A nanobody against the UPF0102 protein ENI15_06755

The binder covers a surface of helices, strands and loops, where hydrophobic side chains lie among polar and charged ones. It belongs to UPF0102 protein ENI15_06755 from an unclassified Spirochaetota bacterium, and the sequence shown may be a single domain. All structures and binding effects here are computed, and only experiments could confirm them.

Target sequence: MNKSENKTGSKYSTGIYGEDKIVSYLKKRGWTILERNFRYQKKEVDIIASREDIIIFVEVKARNSNQFGRGFEAVDNHKKRHILSVARYYVEKYKLQNINIRFDVASIDCDVIRYIENAFQV

Starting nanobody: QVQLQESGGGLVQPGGSLRLSCAASGSTSNIITMGWYRQVPGKERELVATIQNDGDIFFADSARGRFTISRGNAKNTVYLQMNNLKPEDTAVYYCWSHSYYGNARTTWGQGTQVTVSS

Computed backbone of the complex, before any changes:
Amino acid sequence: MNKSENKTGSKYSTGIYGEDKIVSYLKKRGWTILERNFRYQKKEVDIIASREDIIIFVEVKARNSNQFGRGFEAVDNHKKRHILSVARYYVEKYKLQNINIRFDVASIDCDVIRYIENAFQV
Amino acid sequence: QVQLQESGGGLVQPGGSLRLSCAASGSTSNIITMGWYRQVPGKERELVATIQNDGDIFFADSARGRFTISRGNAKNTVYLQMNNLKPEDTAVYYCWSHSYYGNARTTWGQGTQVTVSS
């Protein structure tokens, strides 16, 4: 009688599975997860987290995207601009002061997390 | 700003239990996460458990299954219930908080000693 045995979001969402692993990775290292899939004007950042005086904006690369390079590709300029736009908005919205901003990239390939701190700078 | 006051540490025999308390005061409405770290002399501080203001709880592998973390009724007090304590749990336990607005800030308590003697 369960009107919803449908778990399609959790069962078939490969991107969400990878994101969950990155979230656990960050939590183990003392990060507070502030936002997941945060959107501003149709621009999205996968994870926003903070620790001490640092706030990070993390892009999670999809595993198994038919790409070479294991998901370590540099973030292209268009995506950098989106992430920067979201970051600026976030900092102003919450009036963050005396904070170091960092942009990171993470991916999961065969259950191995590859995490790049400071993947690009402003 | 936020001030943290820990209590509940002490000496306990292996297999015993202790309950640590941490009371936050000051600018507590900005706190997003509270939790516990511990430190053995000569080693780096190690995360034990966290609880976020939305109720999300995280445990380090060393604590999972033996420890629980909870908030008091006023939400500004956090408890760490430690069961089945082992000599390896001997450390200074620090309450910790992370706040969001204005300055992103981490605040540490003074620490409370937990000693599990065999």

Numbering runs sequentially along each chain, not by an antibody scheme. Changes are always in the binder, and target residues are labelled as such.

1. The first mutant changes Thr33 to Ile in CDR1 and Tyr100 to Met in CDR3. Thr33 hydrogen-bonds to target Thr32, and Tyr100 rests on target Leu34. The pair is predicted to weaken binding greatly, and no reliable pose emerges. Losing the hydroxyl at 33 or the ring at 100 could be responsible.

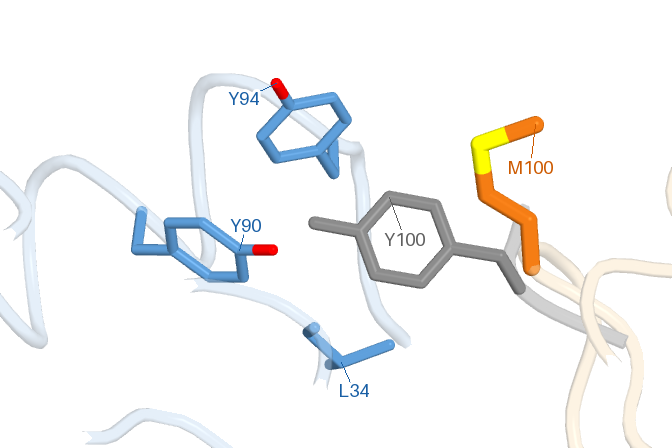
Tyr100 to Met, overlaid on the earlier pose near target Leu34, Tyr90 and Tyr94, with the old side chain gray, the new one orange and target residues blue. These views use one predicted model apiece and draw its polar contacts as dashes; the text counts only contacts that most of the models share.

2. Next come Gln52 to Met in CDR2, with Tyr101 to Trp and Thr106 to Lys in CDR3. Gln52 grazes target Lys27, Thr32 and Ile33, while Tyr101 brushes target Tyr94 and Thr106 brushes target Glu52. This mutant badly underperforms in silico and cannot be placed with confidence. Such light contacts do not explain the loss.

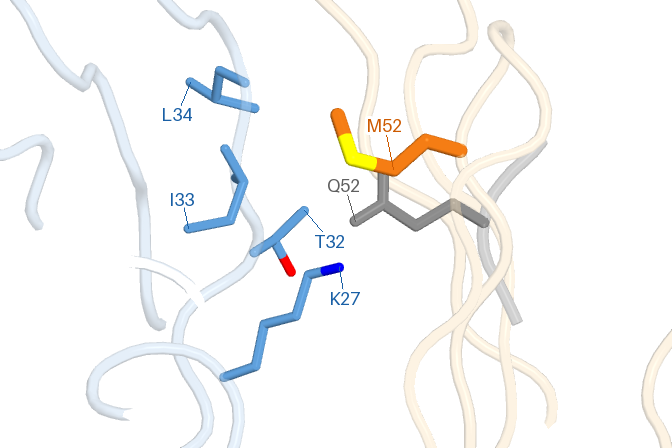
Gln52 to Met beside target Lys27, Thr32, Ile33 and Leu34.

3. This mutant combines Ile57 to Glu in CDR2, Tyr100 to Phe and Gly102 to Glu. Ile57 has no stable partner, Tyr100 lies on target Leu34, and Gly102 hydrogen-bonds backbone to backbone with target Gln97. The combination is expected to enhance affinity and becomes the current lead. Phe100 reaches target Leu34, Tyr90, Tyr94 and Leu96, and binder Thr33 now packs against target Thr32. Glu57 only skims target Lys27, and Glu102 holds no steady contact. Dropping the hydroxyl plausibly lets the ring settle among hydrophobic neighbours, though that change is not tested alone.

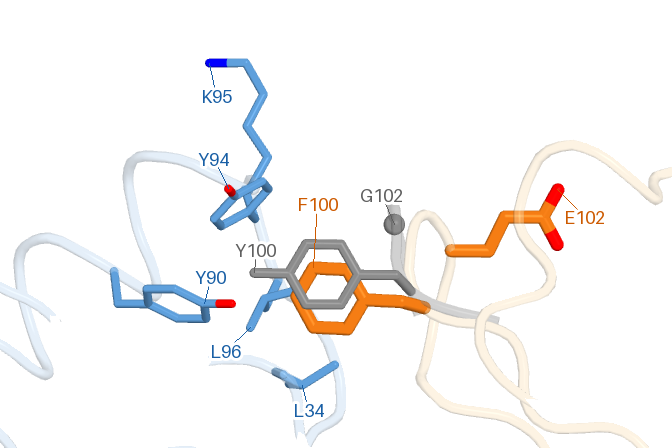
Tyr100 to Phe and Gly102 to Glu, with target Leu34, Tyr90, Tyr94 and Leu96.

4. The changes His98 to Gln, Phe100 to Trp and Asn103 to His all fall in CDR3. His98 hydrogen-bonds to target Ser50 and lies against target Thr32, Arg51 and Glu52. Phe100 occupies the hydrophobic patch, and Asn103 grazes target Gln97 and Asn98. The mutant is far inferior by the score, with no dependable pose. Trp may be too bulky for the patch, and Gln may not reproduce the histidine's fit.

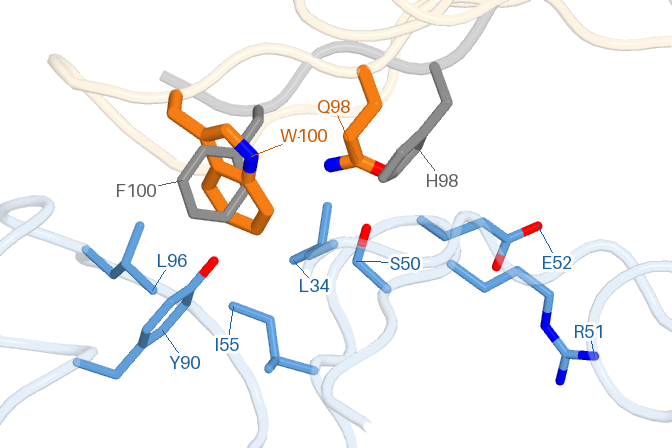
Phe100 to Trp and His98 to Gln, near target Leu34, Ser50, Glu52 and Tyr90.

5. Here the changes are Ala104 to Lys and Thr106 to Asn. Ala104 lightly touches target Glu52, Asp53 and Ile99, and Thr106 packs against target Glu52. Together they are expected to reduce affinity. Lys104 finds no steady partner despite the nearby acids, while Asn106 hydrogen-bonds to target Asp53 and the Glu52 backbone. Other contacts form too, but binder Thr33, Leu47 and Phe100 lose their packing on target Thr32, Lys28 and Tyr90, respectively. That rearrangement may cost more than the new bonds return.

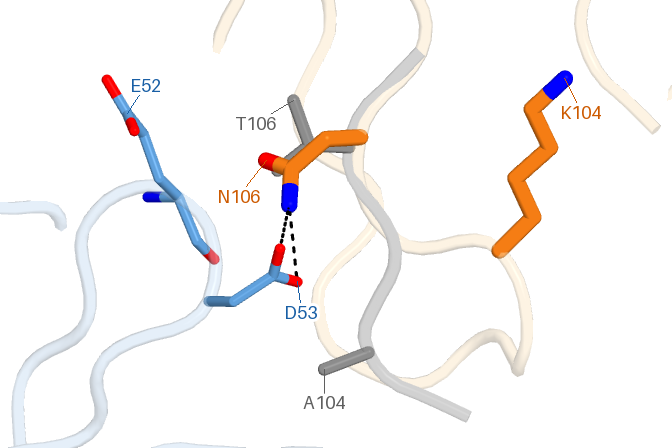
Thr106 to Asn and Ala104 to Lys near target Glu52 and Asp53, with the old binder overlaid on the new pose.

6. This mutant carries His98 to Asn, Phe100 to Met and Asn103 to Gln. His98 spans target Thr32, Ser50, Arg51 and Glu52, Phe100 sits in the hydrophobic patch, and Asn103 is peripheral. It underperforms the current lead in silico. Asn98 bonds to target Thr32 but loses the rest, Met100 keeps target Leu34, Tyr90 and Leu96 but not Tyr94, and Gln103 has no lasting contact. The rings at 98 and 100 probably cover this surface better.

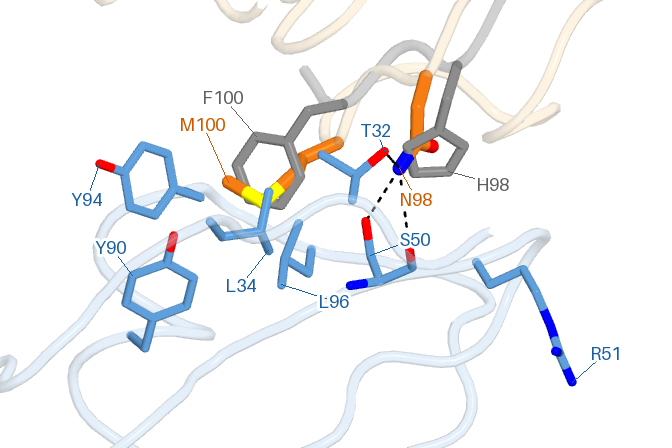
Phe100 to Met and His98 to Asn, with target Thr32, Leu34, Ser50 and Tyr94.

7. The next pair is Asn103 to Thr and Thr106 to Asp. Asn103 skims target Gln97 and Asn98, and Thr106 leans on target Glu52. The mutant is predicted to strengthen binding, and both changes are carried forward. Thr103 stays peripheral. Asp106 keeps the packing and hydrogen-bonds to the backbone of target Glu52, as does the backbone of binder Arg105. These bonds may outweigh the repulsion between neighbouring acids.

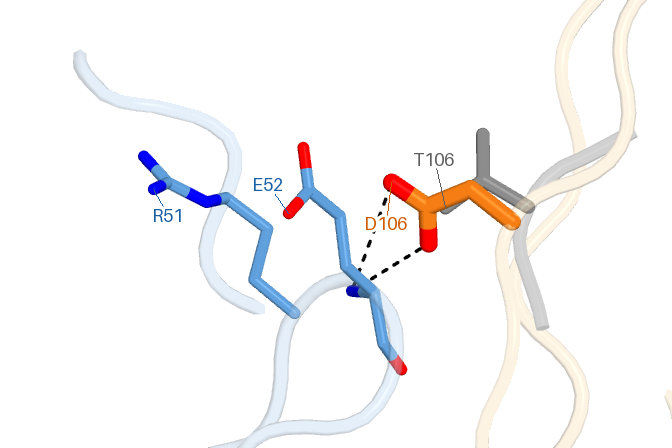
Thr106 to Asp beside target Arg51 and Glu52.

8. Thr33 to Ala is paired with Asp54 to Asn in CDR2. Thr33 packs against and hydrogen-bonds to target Thr32, whereas Asp54 has no steady contact. Superior by the score, this mutant becomes the current lead. Ala33 only grazes target Thr32, Asn54 stays free, and binder Leu47 leaves target Lys28. Binder Gln52 now packs on target Thr32, perhaps using room freed by alanine, but the contacts do not clearly explain the gain.

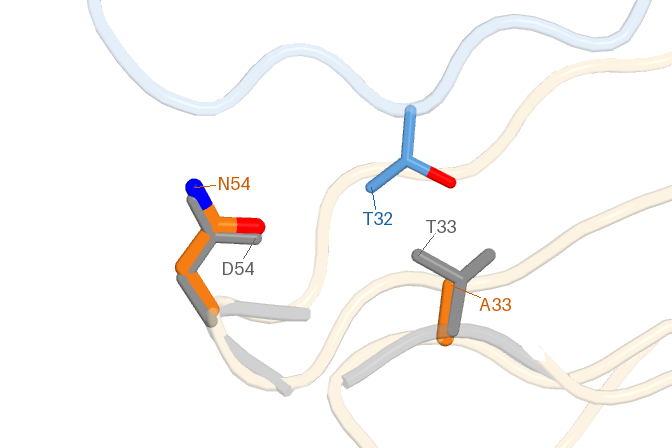
Thr33 to Ala and Asp54 to Asn, with target Thr32.

9. This mutant has Ala33 to Arg, Glu102 to Gln and Asp106 to Ser. Ala33 brushes target Thr32, the Glu102 backbone by now bonds to those of target Tyr94 and Gln97, and Asp106 holds target Glu52. A large reduction in affinity is expected. Arg33 bonds to target Thr32 and the Trp31 backbone, and Ser106 keeps the bond to target Glu52. Gln102 packs on target Lys95 but loses the Tyr94 bond. The contacts hardly account for so large a drop, though the mutant is more positively charged against a lysine-rich surface.

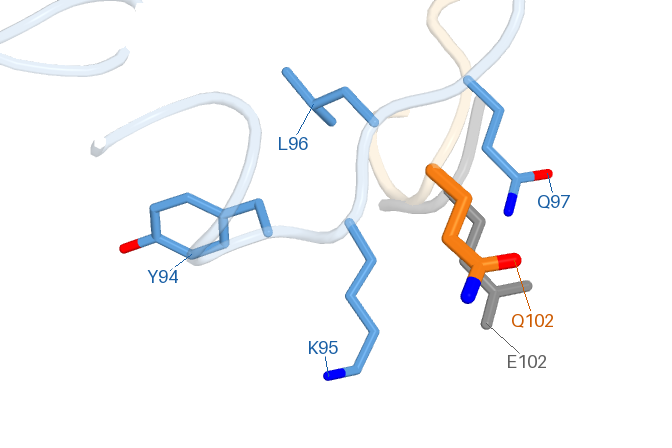
Glu102 to Gln near target Tyr94, Lys95 and Gln97.

10. The changes are Asp56 to Phe in CDR2, Phe100 to Gly and Tyr101 to Trp. Asp56, initially salt-bridged to target Lys27, now only grazes it. Phe100 contacts target Leu34, Ser50, Ile55, Tyr90, Tyr94 and Leu96, and Tyr101 lies on target Tyr94. Binding is predicted to weaken sharply, and no trustworthy pose results. Glycine would leave the hydrophobic patch empty, although Trp101 also appeared in mutant 2 and may contribute.

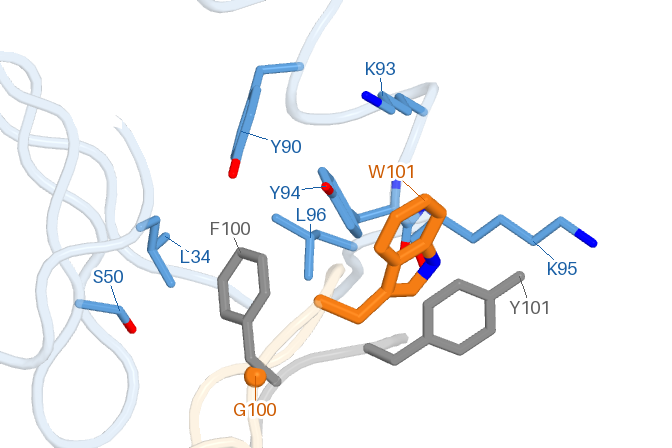
Phe100 to Gly and Tyr101 to Trp, overlaid on the earlier pose near target Leu34, Tyr90 and Tyr94.

11. Tyr101 to Phe accompanies Asp106 to Tyr. Tyr101 rests on target Tyr94, and Asp106 bonds to the backbone of target Glu52. The mutant is much inferior by the score. Phe101 keeps target Tyr94 and adds Lys95, while Tyr106 packs on target Arg51 and Glu52 and bonds to the Gly30 backbone instead. Binder His98 gains a bond to target Thr32, but it and binder Arg105 lose their hold on target Glu52. The large ring at 106 may displace the loop.

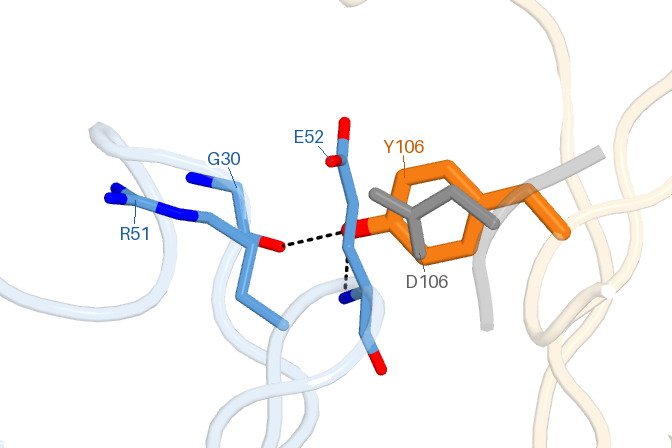
Asp106 to Tyr among target Gly30, Arg51 and Glu52.

12. This mutant changes Glu102 to Arg and Thr103 to Val. Glu102 pairs through its backbone with target Tyr94 and Gln97, and Thr103 skims target Leu96. Predicted binding is essentially unchanged, so the current lead stays. Arg102 keeps those bonds and packs on target Lys95, while Val103 remains marginal. The tolerated charge reversal suggests that position 102 works mainly through its backbone, and argues against charge alone explaining mutant 9.

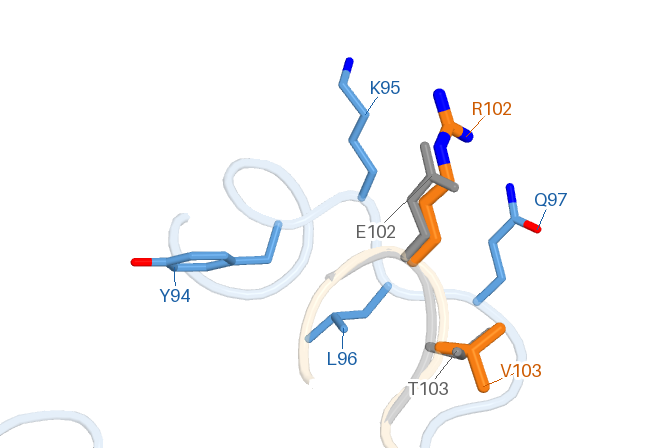
Glu102 to Arg and Thr103 to Val, with target Tyr94, Lys95, Leu96 and Gln97.

13. Phe100 to Asp joins Glu102 to Gln and Thr103 to Ala. The original residues provide, in turn, hydrophobic packing, backbone pairing and a light touch on target Leu96. The mutant underperforms severely in silico, without a credible pose. Since positions 102 and 103 have accepted other side chains, the likeliest cause is a carboxylate facing the hydrophobic patch.

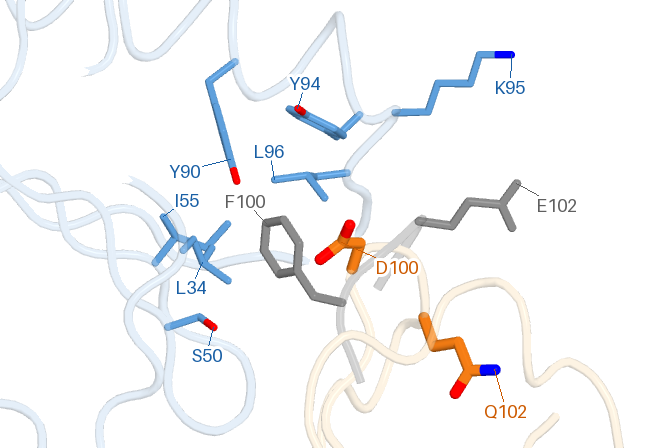
Phe100 to Asp and Glu102 to Gln, near target Leu34, Ile55, Tyr90 and Tyr94.

14. The next changes are Phe58 to His in CDR2 and Tyr101 to Asn. Phe58 lies against target Lys27 and Lys28, and Tyr101 against target Tyr94. They are expected to reduce affinity substantially. His58 retains only target Lys28, Asn101 scarcely reaches target Tyr94, and binder His98 slips off target Glu52. Broad aromatic faces probably suit the lysines' hydrocarbon stems and the tyrosine ring better than smaller polar groups.

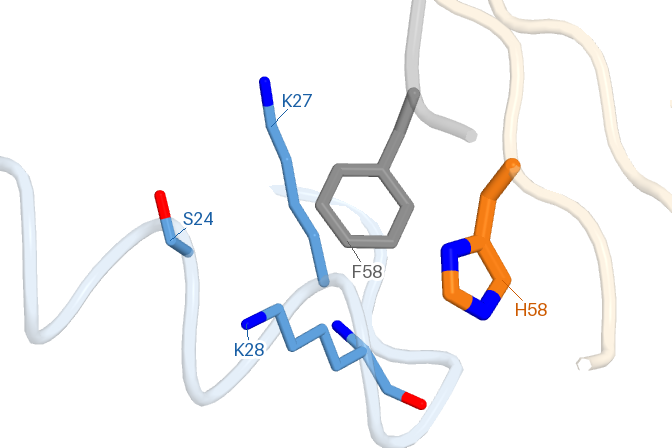
Phe58 to His beside target Ser24, Lys27 and Lys28.

15. Phe100 to Ala is combined with Asp106 to Glu. Phe100 fills the patch around target Leu34, and Asp106 bonds to the backbone of target Glu52. The prediction is for much weaker binding, with an uncertain pose. A methyl group is unlikely to replace the ring, and the longer acid may miss the backbone while keeping the repulsion.

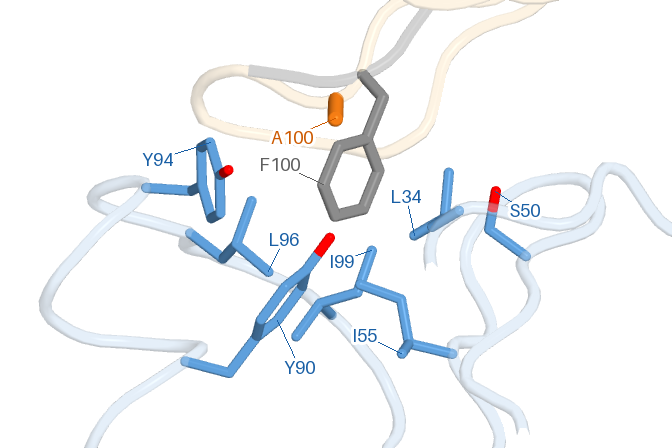
Phe100 to Ala amid target Leu34, Ile55, Tyr90, Tyr94 and Leu96.

16. This mutant brings together Ile32 to Pro in CDR1, His98 to Asn and Asp106 to Phe. Ile32 packs on target Thr32, His98 on target Ser50, Arg51 and Glu52, and Asp106 on target Glu52. By the score it is far inferior, and its placement is unresolved. Proline may distort CDR1, while the other changes echo the losses in mutants 6 and 11.

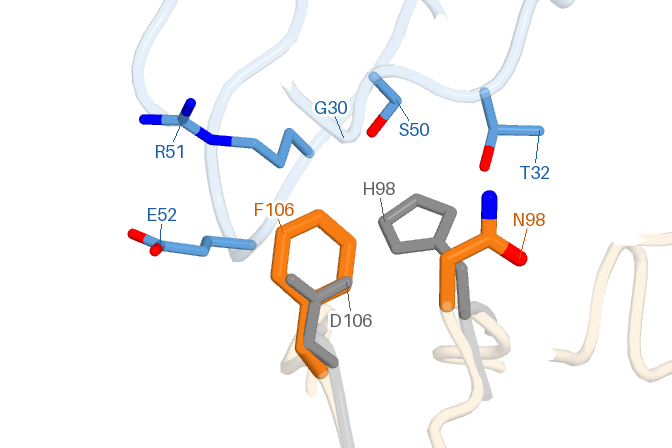
Asp106 to Phe and His98 to Asn, overlaid on the earlier pose near target Thr32, Ser50, Arg51 and Glu52.

17. Here Ala33 to Thr is paired with Asp56 to Tyr. Ala33 lightly touches target Thr32, and Asp56 lightly touches target Lys27. The mutant heavily underperforms in silico and yields no convincing pose. Earlier designs docked with Thr33, so suspicion falls on Tyr56, which replaces an acid near a lysine with a bulky ring.

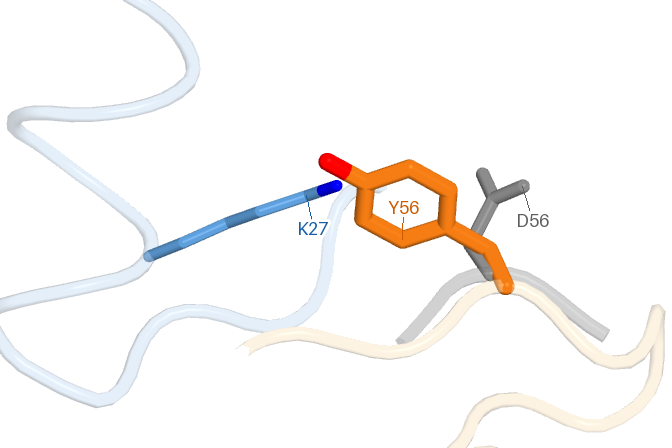
Asp56 to Tyr, overlaid on the earlier pose beside target Lys27.

The best design overall is mutant 8, which has a confidently modelled interface and is far superior to the start by the score. It carries Thr33 to Ala, Asp54 to Asn, Ile57 to Glu, Tyr100 to Phe, Gly102 to Glu, Asn103 to Thr and Thr106 to Asp.

Final nanobody: QVQLQESGGGLVQPGGSLRLSCAASGSTSNIIAMGWYRQVPGKERELVATIQNNGDEFFADSARGRFTISRGNAKNTVYLQMNNLKPEDTAVYYCWSHSFYETARDTWGQGTQVTVSS

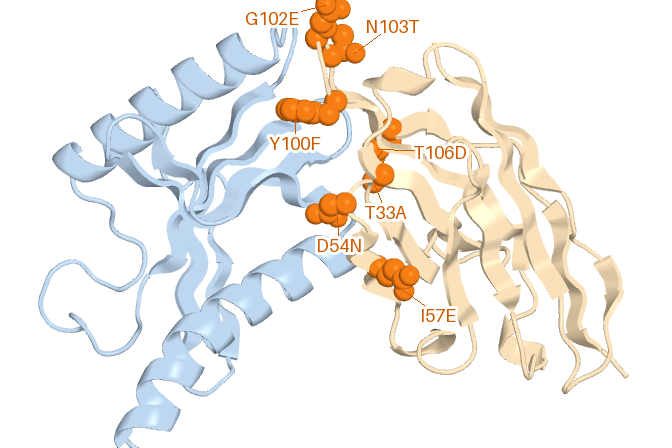
The final complex, with the target pale blue, the binder pale orange and side chains that differ from the start as orange spheres.

Because changes came in groups, preferences at single positions are inferences. The predictions favor Phe at binder position 100, filling the patch of target Leu34, Ile55, Tyr90, Tyr94 and Leu96, and His98 bonded to target Ser50. They also favor aromatic rings at 58, against target Lys27 and Lys28, and at 101, against target Tyr94. Around target Thr32, the preferred binder residues are Ile32, Gln52 and a small Ala33.

The rest of CDR3 relies largely on backbone bonds, from position 102 to target Tyr94 and Gln97, and from Arg105 and the short Asp106 to target Glu52. Beside them, Ala104 packs on target Asp53 and Ile99, while the side chains at 102 and 103 can vary. The predictions argue against small, charged or oversized residues at 100, replacing His98, Trp at 101, aromatic rings at 56, and long or bulky side chains at 106.